# Substitutions in a minibinder against AP complex subunit sigma

Target, AP complex subunit sigma: MIKAILIFNNHGKPRVSKFYQPYSEDTRQQIIRETFHLVSKRDENVCNFLGGLLIGGSDNKLIYRHYATLYFVFCVDSSESELAILDLMQVFVETLDKCFENVCELDLISHVDKVHNILAEMVMGGMVLETNMNEIVTQIDAQNKLEKSEAGLAGAPAHRDAYIFSN

Starting minibinder: GPEKLKTREDVLEFIMELGEETGDGEEIDEEVVRRVIMNLDDEGKEKVIEDLYEYLKRRPDIARSFKELVSMVAADVLWELKQRRRQ

The two are predicted to dock like this:
């Protein structure tokens, strides 16, 4: 089971945090701090997983990769294959890159709802739903088309995600 | 010098000129980019970051390393603003 999916930048700032367990806010913040500390110390040429960790009060593994300025991290239990999770992570990164046309950190902050919609197509309740990038992109494109139709029907401006950087 | 920039328009123009001059693999001083954005008040920071986002999306010819660095710095500034507003 996938317990969490986290994205950090090179300075340790969280960009995406998705938890599939009902952790308290204090536990969520502890997981975020501990995860970055562990993955940021490792050489990029070292194995992409850390096992036998008591994260969130359970014995879990961290599976991670460094993509330019971003660390992508999956916290999973022992039932998940490391190779399968690395493949899923690659699908996630490629999907982001396709949906945002060369994804950058501002995309993740400006369109956090779209990032979570992509995750919802891939993972539900910690269980993998879909691993085919074309299917994920098709569902995301359909959602975007529907949102434009609803905004046009109301006569309201398009979605204002860029305007809610600071609320 | 860049430490003298005080308006959103001047900060935006400075960063855009840096982007026009920066090729792939060239080192960019992250601290200079951060400092010119930090010269602005909170409203100015938000506005210049919105303008930078549109600039970077409209200019696929800009070096990817420059785009990544500016996006990281801008995202860090926005994150810090949001943290201050959470009381």
């Amino acid at each position: 089971m996938i317990k969490a999916i986290l994205i950090f930048n090179n300075h340790g700032k969280p960009r995406v945090s998705k938890f599939y367990q009902p952790y308290s806010e204090d536990t969520r913040q502890q997981i975020i701090r501990e995860t970055f500390h562990l993955v940021s110390k490792r050489d990029e040429n070292v194995c992409n997983f850390l096992g036998g960790l008591l994260i969130g009060g359970s014995d879990n593994k961290l599976i991670y990769r460094h993509y330019a300025t971003l660390y992508f991290v999956f916290c999973v239990d022992s039932s998940e294959s490391e190779l399968a999770i690395l493949d899923l992570m690659q699908v996630f990164v490629e999907t982001l890159d396709k949906c945002f046309e060369n994804v950058c950190e501002l995309d993740l902050i400006s369109h956090v709802d779209k990032v979570h919609n992509i995750l919802a197509e891939m993972v539900m309740g910690g269980m993998v739903l879909e691993t085919n990038m074309n299917e994920i992109v098709t569902q995301i494109d359909a959602q975007n088309k529907l949102e434009k139709s609803e905004a046009g029907l109301a006569g309201a401006p398009a979605h204002r995600d860029a305007y809610i950087f600071s609320n | 010098g860049p430490e003298k920039l005080k308006t959103r328009e001047d900060v935006l123009e400075f960063i855009m000129e840096l982007g026009e001059e920066t090729g792939d693999g060239e080192e960019i001083d992250e601290e200079v980019v951060r400092r010119v954005i930090m010269n602005l008040d909170d409203e100015g920071k938000e506005k210049v970051i919105e303008d930078l986002y549109e600039y970077l999306k409209r200019r696929p010819d800009i070096a990817r390393s420059f785009k990544e660095l500016v996006s990281m710095v801008a995202a860090d500034v926005l994150w810090e603003l949001k943290q201050r507003r959470r009381q």

All structures and binding changes here come from computational modelling of the interface, not from measurement.

Round 1. K57A in helix 3, together with L78Q in helix 4, is predicted to destabilize the complex severely. The binder's Lys57 hydrogen-bonds to the target's Phe100 backbone and forms a salt bridge with Asp107, while its Leu78 grazes the target's Leu106 and Ile109. Alanine cannot supply those polar interactions, but the variant has no reliable pose, and the effects of the substitutions cannot be separated.

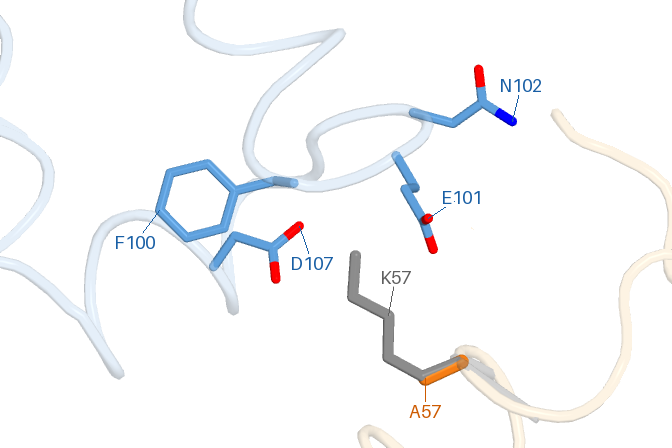
K57A overlaid on the earlier pose near target Phe100 and Asp107, with the old side chain gray, the new one orange and target residues blue. Each close-up shows one of several predicted models, with close polar atoms joined by dashes; the text follows the consensus of the predictions, so the two can differ.

Round 2. With Y53F in helix 3 and R64K in helix 4, the design is a poorer predicted binder. Phenylalanine keeps the tyrosine's packing on the target's Leu106 and Asp107 but lacks the hydroxyl that bonds to Asp107 and His111. Lysine retains the arginine's charge, yet loses its salt bridge to target Asp97 and its contacts with Asn102. Either loss could be responsible.

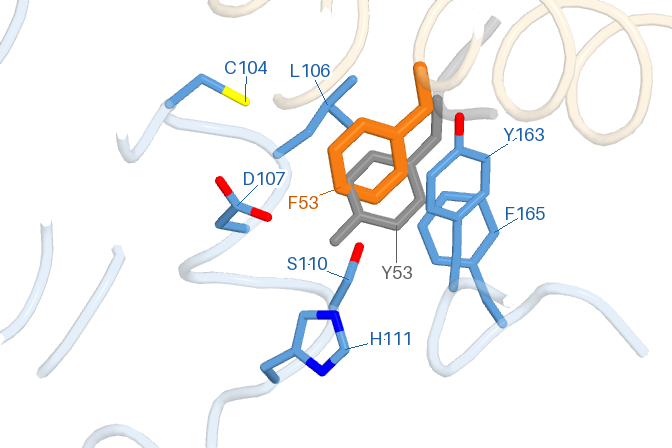
Y53F beside target Leu106, Asp107 and His111.

Round 3. K57Y alone makes the modelled interaction much weaker. The tyrosine finds no stable contact, the links to the target's Phe100 backbone and Asp107 disappear, and the binder shifts position. A flexible, positively charged side chain seems to suit these oxygens far better than a neutral ring.

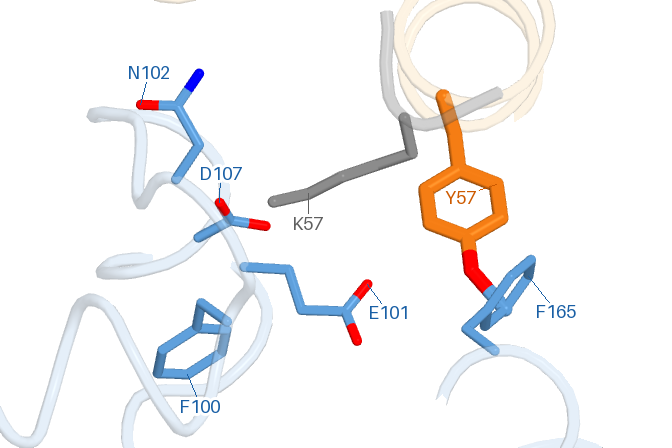
K57Y with target Phe100, Asn102 and Asp107.

Round 4. The variant carrying E30D in helix 2 and L78N is predicted to bind far more weakly. Aspartate shortens the side chain that hydrogen-bonds to the target's His111-distant loop residue His11, and asparagine puts a polar group near its hydrophobic Leu106 and Ile109. No dependable pose emerges to show which matters.

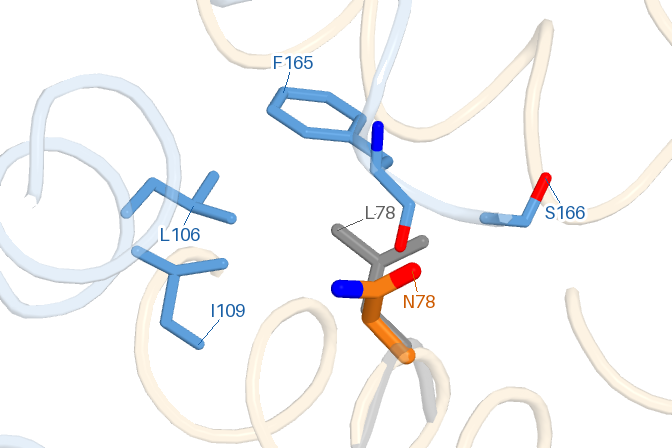
L78N overlaid on the earlier pose near target Leu106 and Ile109.

Round 5. R64H and A74K, both in helix 4, give a much poorer predicted binder. Histidine is shorter than the arginine that reaches target Asp97 and Asn102, and usually uncharged. Lysine adds length and charge where alanine rests on target Leu106. Both are plausible liabilities, although the binder's placement is too uncertain to say more.

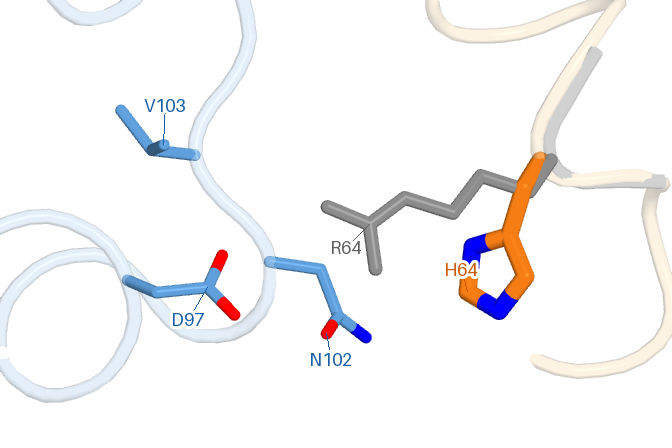
R64H overlaid on the earlier pose near target Asp97 and Asn102.

Round 6. D76I, in helix 4, is predicted to destabilize the complex strongly. The aspartate lies near the target's like-charged Glu105, but it also hydrogen-bonds to Asn9 and His11 and pairs with Arg15. Isoleucine can do none of this, and the model no longer settles on a pose. I infer that this polar patch needs a polar partner.

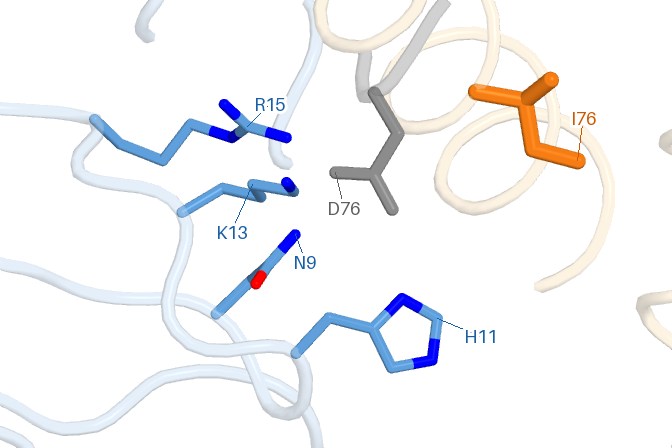
D76I overlaid on the earlier pose near target Asn9, His11 and Arg15.

Round 7. With A74S, the modelled interaction gets weaker. Serine sits against the target's Leu106 just as alanine does, so the contacts alone do not explain the decline. A hydroxyl may be unwelcome against leucine, and serine also favors a helix less.

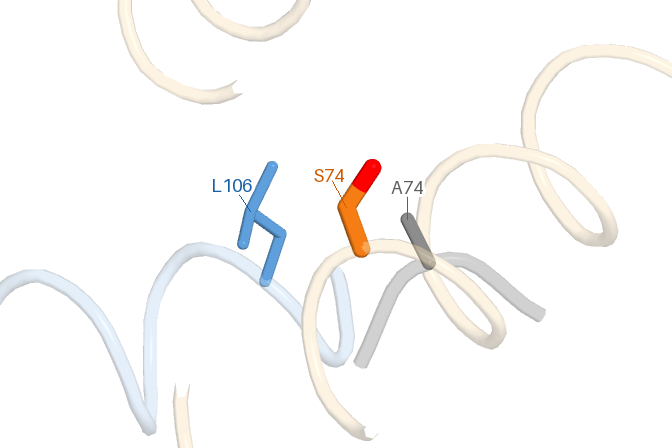
A74S next to target Leu106.

Round 8. K82L, late in helix 4, is predicted to stabilize the complex. The lysine has no lasting contact with the target, whereas leucine just reaches its Ile109. That contact is light, but replacing a charge with a hydrocarbon plausibly suits this hydrophobic edge. The K82L design becomes the current lead.

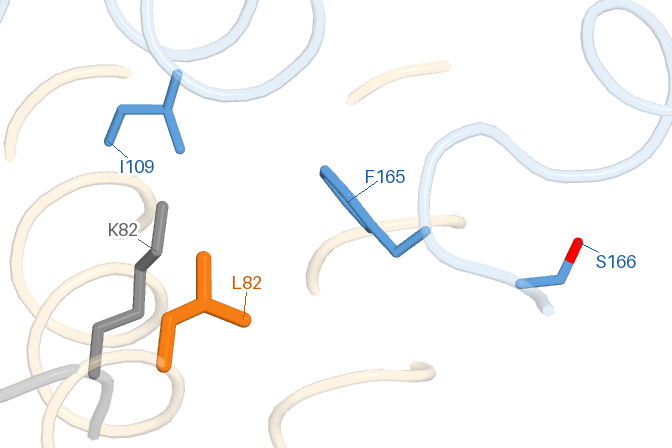
K82L near target Ile109 and Phe165.

Round 9. Adding E50D and K57N in helix 3 leaves the design predicted to bind much more weakly than the current lead. The binder's residue 50 trades packing on target Phe165 for a salt bridge with Arg160. Asparagine only brushes target Asp107, losing the lysine's salt bridge and its bonds to the Phe100 and Asn102 backbone. The pose moves, echoing round 3, though E50D may contribute.

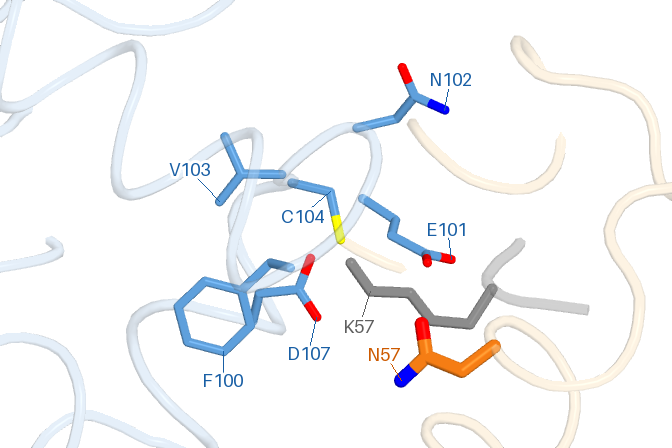
K57N with target Phe100, Asn102 and Asp107.

Round 10. I49L in helix 3, combined with L78F, weakens the modelled interaction greatly. Leucine keeps the isoleucine's contact with the target's Phe165 but loses Leu106. Phenylalanine adds target Ile164 to the Ile109 and Phe165 that the binder's Leu78 touches in the current lead. Both positions stay hydrophobic, so shape may be the issue, though at which position is unresolved.

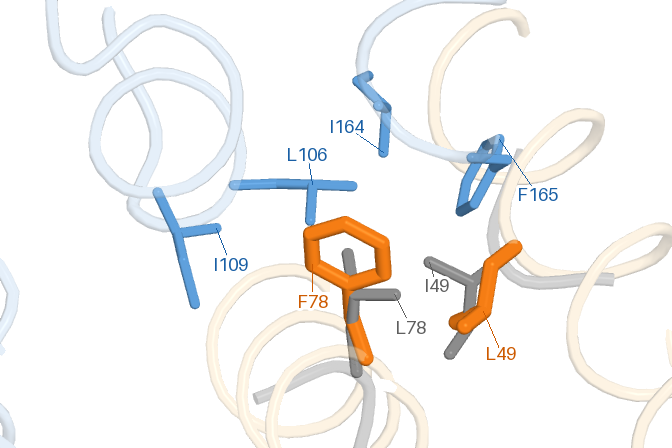
L78F and I49L among target Leu106, Ile109, Ile164 and Phe165.

Round 11. M72Y, in helix 4, produces a far poorer predicted binder. Methionine lies against the target's Asn9, His11, Thr69 and Glu105, and tyrosine retains only His11 and Glu105. Nearby, the binder's Asp76 gains a salt bridge to target Lys13 but gives up its hydrogen bonds to Asn9 and His11. The rigid ring probably fits this site badly.

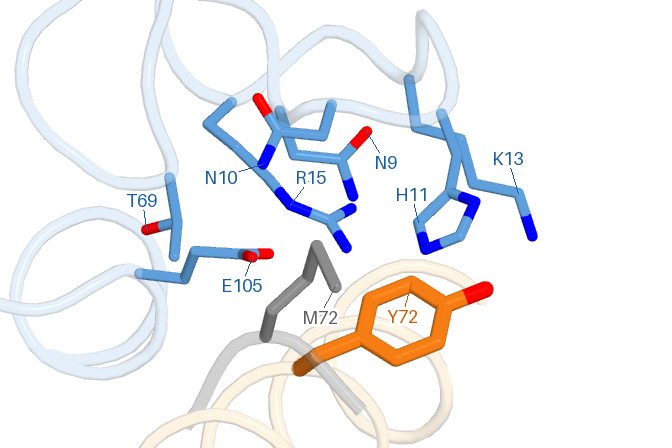
M72Y with target Asn9, His11, Thr69 and Glu105.

Round 12. A74H is predicted to destabilize the complex substantially. A polar ring replaces the methyl group that meets the target's Leu106, and no trustworthy pose results. Taken with the milder cost of serine and the lysine variant in round 5, this suggests that the position should be both small and nonpolar.

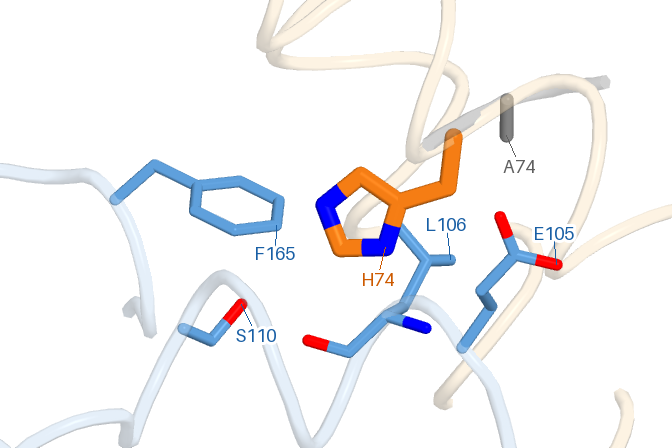
A74H overlaid on the earlier pose near target Glu105 and Leu106.

Round 13. Y53R with M72E leaves predicted binding essentially unchanged. Arginine still lies against the target's Leu106 and forms a salt bridge with Asp107, though the tyrosine's contacts with Cys104 and His111 go. Glutamate hydrogen-bonds to target Asn9 and His11, at the price of a like charge beside Glu105. Each substitution may be neutral, or they may offset each other. Neither is carried forward.

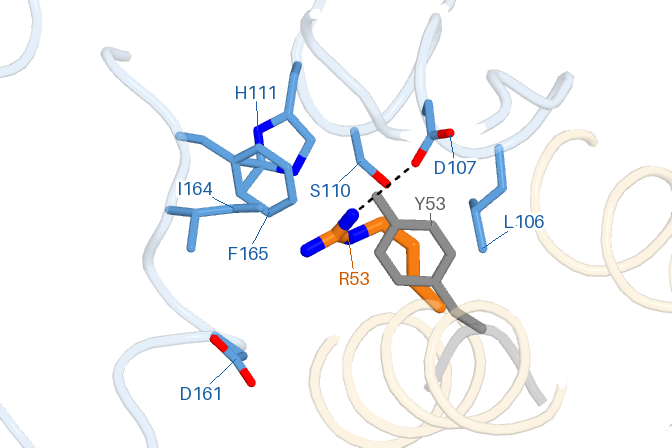
Y53R beside target Leu106, Asp107 and His111.

Round 14. K57Y, now in the K82L background, is predicted to bind far more weakly than the current lead. Tyrosine merely skims the target's Glu101 and Arg160, leaving Asp107 and the backbone of Phe100 and Asn102 without the lysine's amine. The same result in both backgrounds strengthens the case for lysine here.

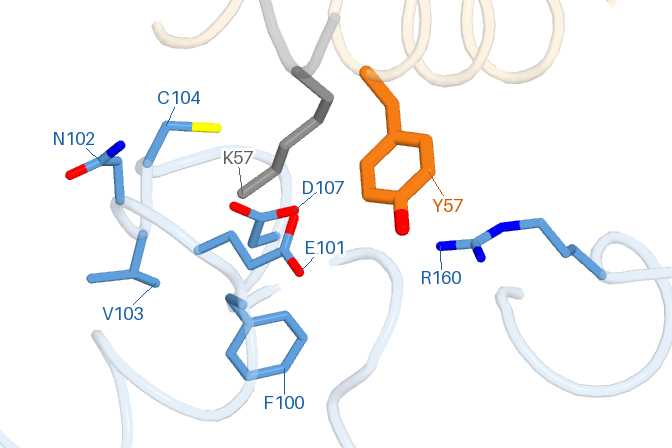
K57Y with target Phe100, Glu101, Asp107 and Arg160.

Round 15. With I49Y, the modelled interaction becomes much weaker. Tyrosine keeps the target's Leu106 but loses Phe165, while the binder's Ala75 comes off target Leu106 and its Leu78 off target Phe165. Leucine in round 10 lost the opposite partner, so isoleucine's compact, branched shape may be what lets it meet both.

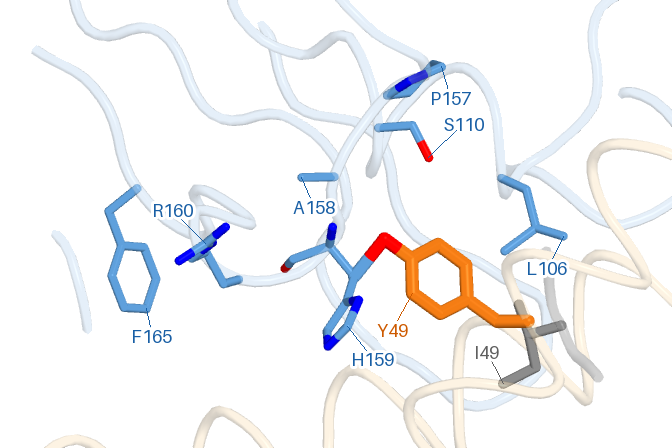
I49Y near target Leu106 and Phe165.

Round 16. L69A and S71D, both in helix 4, yield a design predicted to bind more tightly. Residue 69 of the binder has no persistent target contact before or after. Aspartate keeps the serine's packing on target Cys104 and its hydrogen bonds to the Glu105 and Leu106 backbone, and it now lies against Glu105 too. A carboxylate is a good acceptor for backbone amides, which may outweigh the neighboring negative charge, but S71D is not tested alone. Elsewhere, the binder's Tyr53 and Trp79 gain packing on target Phe165 and Arg15, respectively. Both substitutions are kept.

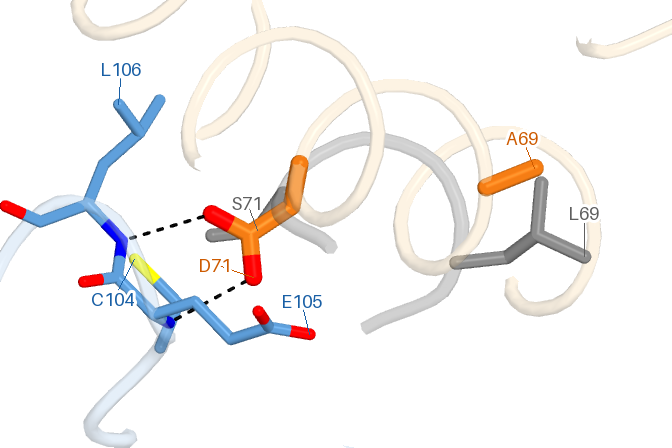
S71D and L69A, with target Cys104, Glu105 and Leu106.

The best design overall carries L69A, S71D and K82L. It is a better predicted binder than the starting design, and its interface is modelled with confidence.

Final minibinder: GPEKLKTREDVLEFIMELGEETGDGEEIDEEVVRRVIMNLDDEGKEKVIEDLYEYLKRRPDIARSFKEAVDMVAADVLWELLQRRRQ

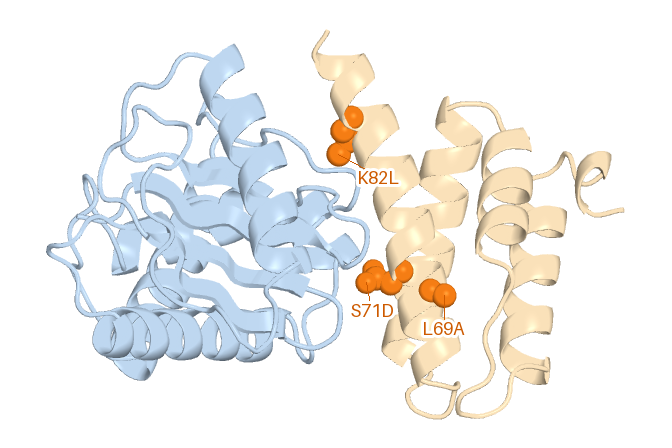
The whole final complex, with the target pale blue, the binder pale orange and the side chains that differ from the start as orange spheres.

Against this target, the predictions favor closely fitted hydrophobic side chains around Leu106, Ile109, Ile164 and Phe165. On the binder, that means isoleucine at 49, alanine at 74 and leucine at 82, which in the final model meets target Ala162 and Ile164. Leucine at 78 is worth keeping, although it is only ever changed alongside another residue, as is Arg64.

Around that patch, the predictions favor specific polar partners. The binder's Lys57 serves target Asp107 and the backbone from Phe100 to Asn102, its Asp76 pairs with target Arg15, and its position 71 needs a short hydrogen-bonding side chain for the target's Glu105 and Leu106 backbone. Tyr53 and Met72 of the binder fit well, with arginine and glutamate tolerated there as a pair. The hydrogen bonds from binder Glu30 to target His11 and from binder Tyr53 to target His111 look dispensable, since the final design lacks both.

The changes to avoid, on these predictions, are removing the binder's Lys57, making position 76 hydrophobic, putting anything polar or bulky at 74, and introducing tyrosine at 49 or 72.